# Nanobody design review: a bacterial methylated-DNA--protein-cysteine methyltransferase

The target is a bacterial methylated-DNA--protein-cysteine methyltransferase.

Target sequence: MTVPNLFEQVYGLVRQVPSGRVVTYGQVAWALGRPRIARQVGWAMRACPNDVPWHRVVNGQGRLSTRPKIGNVNPQRMLLEAEGVHFELDGRIDLVVYGWDGWQQG

Starting nanobody, numbered sequentially rather than by an antibody scheme: EVQVVESGGGLVQPGGSLRLSCAASGFTSTFIYKVMGWYRQAPGNQHERVAIINSEGKANYPDSVKGRFTISRDNAKNTGYLQMNSLKSEDTAVYYCATLALSRGGSFDQYWGQGTQVTVSS

Structure prediction before any mutation:
Amino acid sequence: MTVPNLFEQVYGLVRQVPSGRVVTYGQVAWALGRPRIARQVGWAMRACPNDVPWHRVVNGQGRLSTRPKIGNVNPQRMLLEAEGVHFELDGRIDLVVYGWDGWQQG
Amino acid sequence: EVQVVESGGGLVQPGGSLRLSCAASGFTSTFIYKVMGWYRQAPGNQHERVAIINSEGKANYPDSVKGRFTISRDNAKNTGYLQMNSLKSEDTAVYYCATLALSRGGSFDQYWGQGTQVTVSS
């Protein structure tokens, strides 16, 4: 058995995030024991398999980092709203309400 | 080509009901839509989401329509519905159906209809 590479470790953690909750890139990095790799978590999300709920990963301010095509709704927002996540008027997600406290079984 | 077509709009008096349909066609077996939503825009206003439903059947609504509007979907027909009850003049708008589908290349694509006018007037 091989040790999963960094991206596979990120995917494994993100698959655990429940519907209707979000985590930040930094939270994923901390859960890996590598708090400085939030940017690499972002890279993994752009490259992830379709079964990984990448839409549940947001920045530390509760904002989506992707920009939609002109005239379209942000796909990440559509996915999250369907899971019951509320967006504030300024486009932020309230992380106090919707933040998941993460991988606490340890 | 994937097409999304709304129907069921019209003129109705306050307190009345309308049922909108959103028919999606042209999907192949490799396209699986994840989300279907209804959005509306009145003159001089921003777009507002009024209902959204995911592939598991979970639906969500803003407070402005909660309890009055119901979204549903028939996955076998790739069709969504919006039942609008207790209509108010504030519900007057063009209503758009939007779908988010997983494309063959692994990205999400959005498909929007042309809109259907709903007018609530006494």

None of these binders has been made or tested; all structures and binding effects are predictions.

## Position 100 and the target helix

Step 1 pairs L100F with L102Y in CDR3. When introduced into the starting binder, they are predicted to impair binding severely. Binder L100 rests on target helix residues P75, M78 and L79, and binder L102 meets target N50. The variant cannot be placed reliably. Aromatic rings may be too bulky here, but neither replacement can be blamed alone. The start remains the running best.

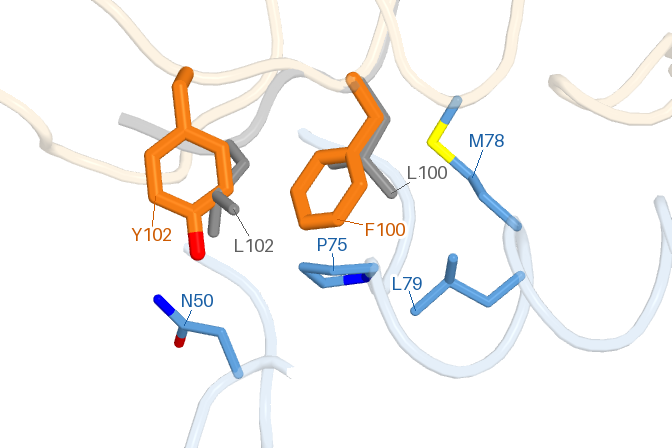
L100F and L102Y laid onto the earlier pose near target N50, P75, M78 and L79, with old side chains gray, new ones orange and target residues blue. Throughout, dashed lines are the polar contacts of just the one model drawn; the discussion ignores those that don't recur across predictions.

Step 2 combines I52L and L100K. In terms of predicted binding, this is a long way back from the running best. Binder I52, in CDR2, lies against target M78, E81 and A82. No dependable pose emerges for the variant. Burying lysine's charge among nonpolar side chains is a plausible cost, though the altered branching at 52 may contribute.

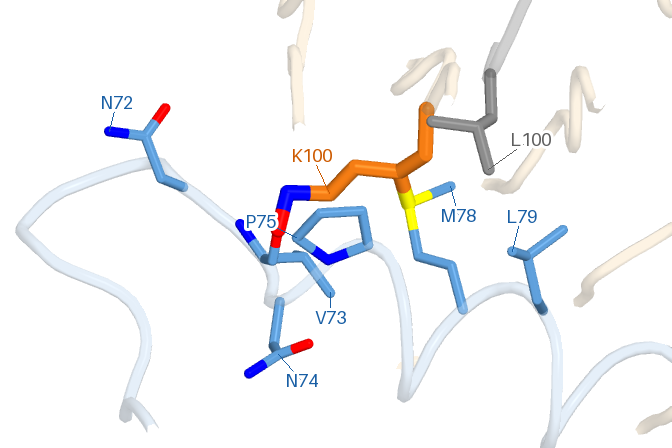
L100K beside target P75, M78 and L79.

## CDR3 and CDR2 along the helix and its flanking loop

In step 3, the Q110D variant is predicted to perform far worse than the running best. Binder Q110, in CDR3, touches target N72 and hydrogen-bonds to the backbone of target V73. With aspartate, the binder's placement is uncertain. A shorter, charged side chain that cannot donate a hydrogen bond probably fails to keep this link.

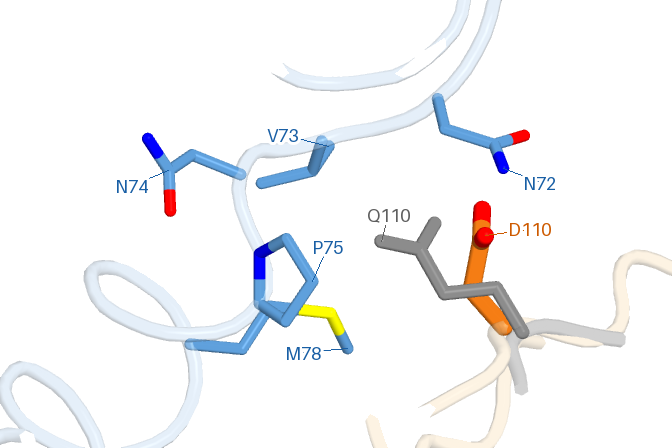
Q110D laid onto the earlier pose near target N72, V73 and M78.

For K58Y with L100Y, step 4, computed binding is much lower. Binder K58, in CDR2, leans on target E83 and bonds to its backbone, while binder L100 covers the nonpolar helix face. The new contacts cannot be read with confidence. The result fits a poor tolerance for rings at 100, without isolating it.

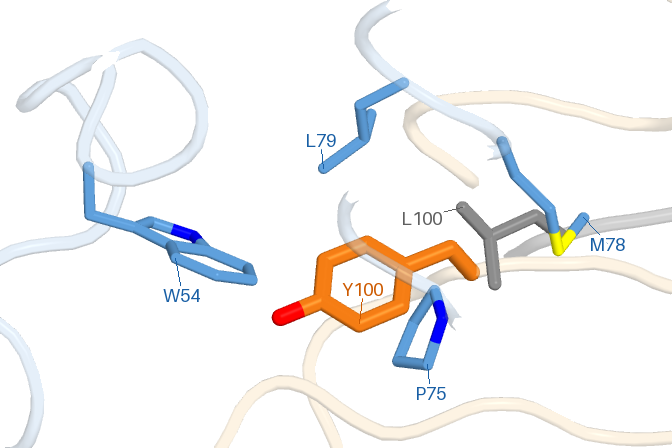
L100Y among target W54, P75, M78 and L79.

Introducing Q110M in step 5 is expected to lower binding. Methionine lies against target V73, N74 and M78, and binder W112 gains contact with target I70, but the backbone hydrogen bond to V73 disappears. The added packing apparently does not repay that loss, and the start stays the running best.

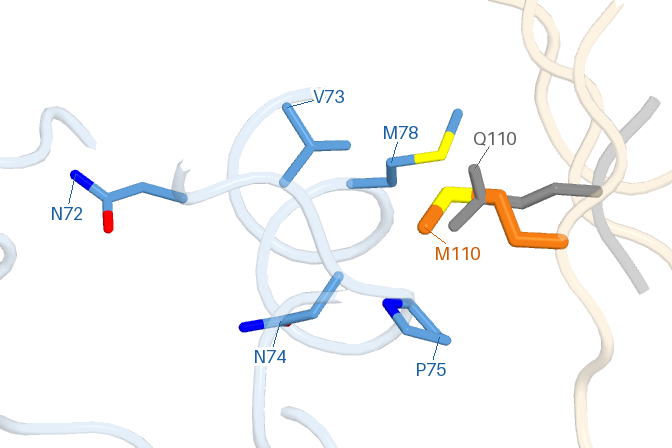
Q110M beside target V73, N74 and M78.

Step 6, K58S, is predicted to enhance affinity. Serine gives up lysine's contacts with target E83 and hydrogen-bonds to the backbone of target A82. Despite the nearby glutamate, lysine shows no salt bridge, so a short polar residue may secure a backbone bond with less flexibility to lose. K58S is carried forward.

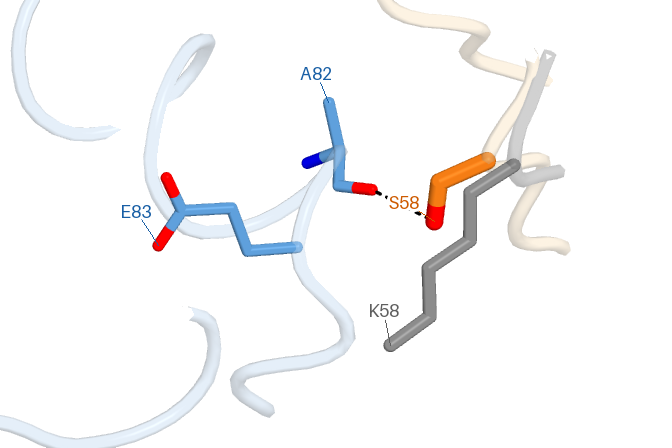
K58S beside target A82 and E83.

Step 7 brings N54L and Q110Y. Introduced into the new running best, they are predicted to impair binding greatly. Beforehand, binder N54 in CDR2 sits against target A82, and binder Q110 bonds to the target V73 backbone while touching V73 and M78. The variant has no trustworthy pose. Crowding at either site, or loss of the hydrogen bond, could be responsible.

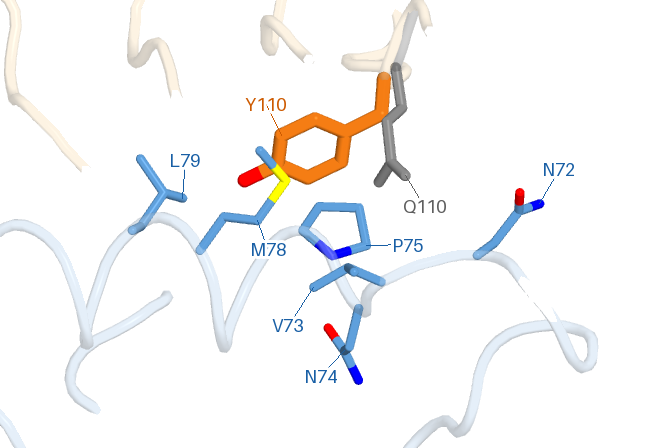
Q110Y laid onto the earlier pose near target V73, P75 and M78.

## CDR2 at the end of the helix

In modelled binding, step 8, N54F, is a large setback from the running best. Asparagine's contact with target A82 gives way to an unresolved placement. This replacement stands alone, so it suggests that there is little room for a large hydrophobic ring at 54.

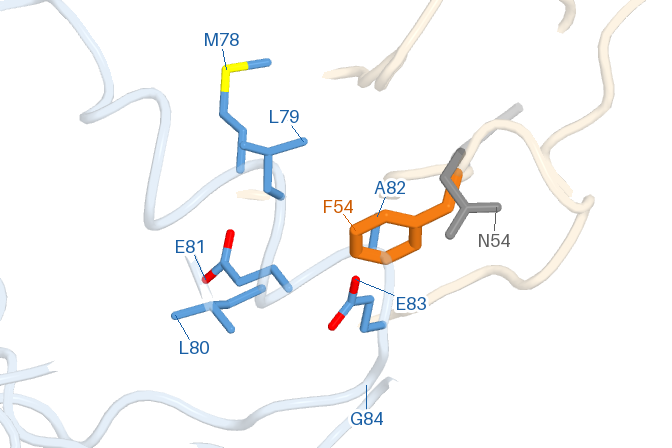
N54F laid onto the earlier pose near target E81, A82 and E83.

In step 9, the N54L and N60D variant is predicted to fare far worse than the running best. Binder N54 touches target A82, and binder N60 hydrogen-bonds to the backbone of target E81 and A82. No reliable complex results. Helix ends like this one typically expose carbonyl oxygens, which would suit an amide and repel aspartate, but N54L may share the blame.

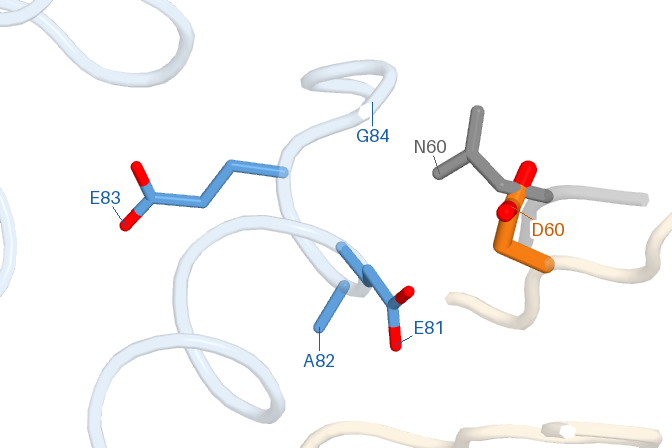
N60D beside target E81, A82, E83 and G84.

For N60Y alone, step 10, predicted binding is much lower. Tyrosine lies across target A82, E83 and G84 without asparagine's backbone bonds. Binder S58 also loses its bond to A82, while binder N54 switches from packing on A82 to bonding with its backbone. The ring seems to disrupt a close-fitting polar network.

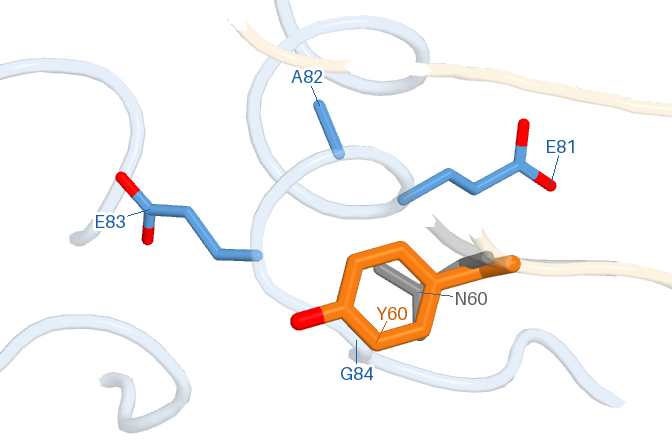
N60Y beside target E81, A82, E83 and G84.

## The helix face and its rim

Introducing F108W in step 11 is expected to raise binding. In CDR3, phenylalanine contacts target W54 and L79; tryptophan keeps both and reaches target P75 too. The broader ring probably covers this nonpolar patch more fully. F108W joins K58S in the running best.

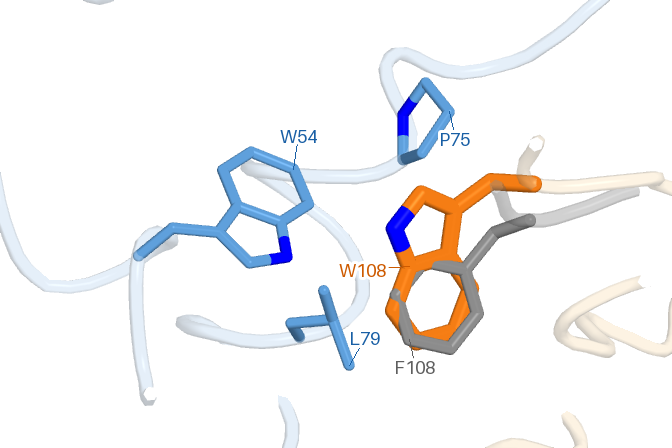
F108W against target W54, P75 and L79.

Step 12, I52V, is computed to be affinity-lowering. Valine retains target E81 and A82 but no longer reaches target M78. Binder Q110 picks up contact with M78, apparently without making up for isoleucine's extra carbon. I52 stays.

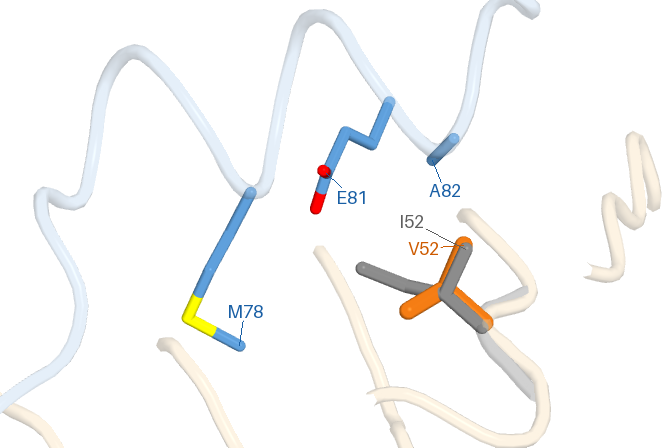
I52V beside target M78, E81 and A82.

Step 13 pairs S58W with N60R. Placed in this binder, they are predicted to impair binding sharply. Binder S58 bonds to the backbone of target A82, and binder N60 to that of target E81 and A82. The variant cannot be positioned with confidence. Arginine might seem suited to the nearby glutamates, but these large side chains together probably overfill the site.

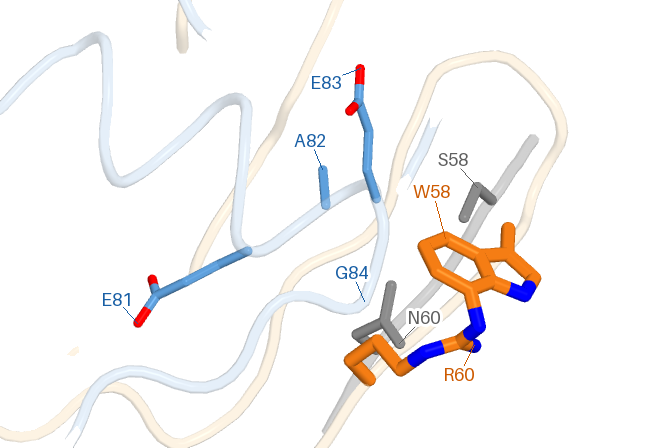
S58W and N60R near target E81, A82, E83 and G84.

## Position 110 and the target loop

In step 14, the Q110A variant is predicted to perform far worse than the running best. Glutamine's contact with target N72 and its bond to the target V73 backbone are lost, and alanine only grazes target I70 and V73. A methyl group seems to offer almost nothing in exchange.

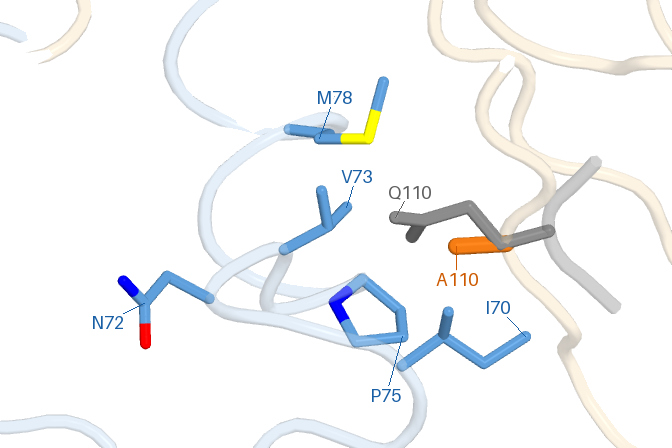
Q110A near target I70, N72 and V73.

For I52V with Q110V, step 15, predicted binding is lower. Binder V52 again falls short of target M78. Binder V110 trades the contacts with target N72 and V73 for P75 and M78, and binder W108 loses target P75 and L79. I52V is already unfavorable alone, so the share due to Q110V is unclear. As with methionine, packing may soften the loss of the hydrogen bond. Neither replacement is kept.

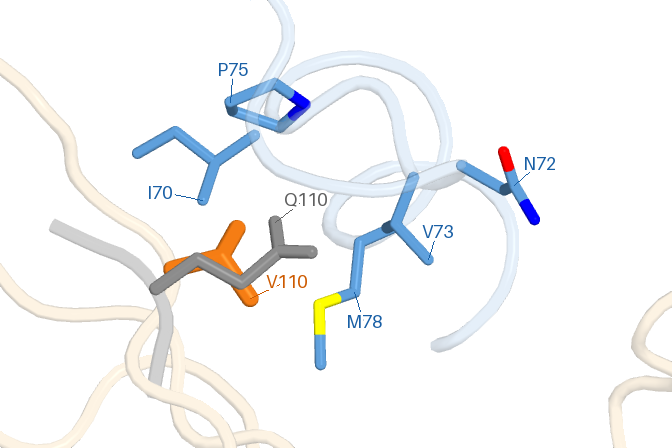
Q110V near target N72, V73, P75 and M78.

## CDR1

Introducing T30G and Y33V in step 16 is expected to raise binding. Neither binder position has a consistent target contact before or after, and binder W108 loses its contact with target P75, so the contacts do not explain the gain. An effect on loop shape is possible, but neither replacement can take the credit alone. Both are kept.

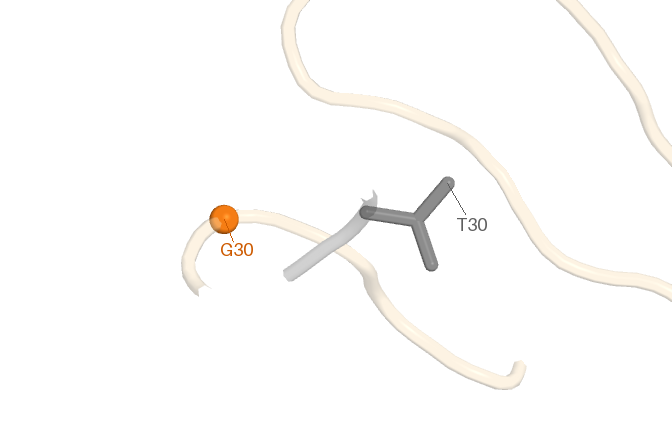
T30G with the old binder laid onto the new pose and no target residue close enough to draw.

## The whole interface

The best design of the series carries T30G, Y33V, K58S and F108W. It is predicted to bind far better than the start, with moderate confidence in the modelled interface.

Final sequence: EVQVVESGGGLVQPGGSLRLSCAASGFTSGFIVKVMGWYRQAPGNQHERVAIINSEGSANYPDSVKGRFTISRDNAKNTGYLQMNSLKSEDTAVYYCATLALSRGGSWDQYWGQGTQVTVSS

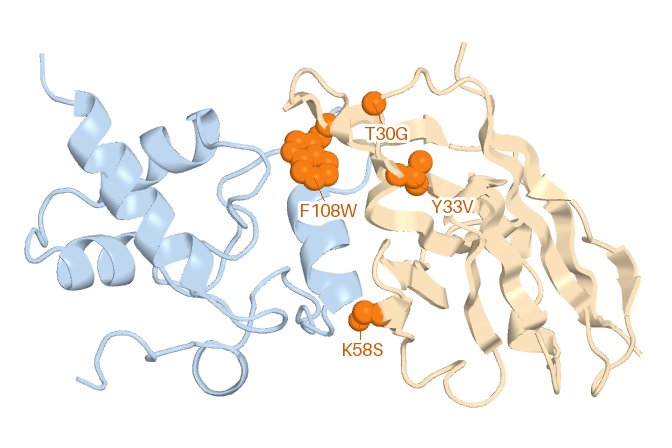
The final complex, with the target pale blue, the binder pale orange and side chains that differ from the start as orange spheres.

The predictions favor a fitted hydrophobic center over target P75, M78 and L79. Binder position 52 does better with isoleucine than valine, and 108, which also meets target W54, does better with tryptophan than phenylalanine. Leucine is the safest choice at 100: variants with a ring or a charge there all rank far lower, though each carries another replacement.

On either side, they favor hydrogen bonds to the target backbone: binder S58 and N60 at the helix end around target E81 and A82, and binder Q110 at target V73. They argue against bulky side chains at binder 54 and 60, and against shortening Q110 or trading its amide for nonpolar packing. Binder G30 and V33 are favored as a pair, for reasons that remain unclear.

The modelled interface also includes binder V35 on target M78 and L79, binder L102 on target N50, binder framework residues Y39 and W112 on target V73, and a salt bridge from binder R49 to target E81. No step isolates these positions, so keeping their nonpolar side chains and that positive charge is a reasonable default.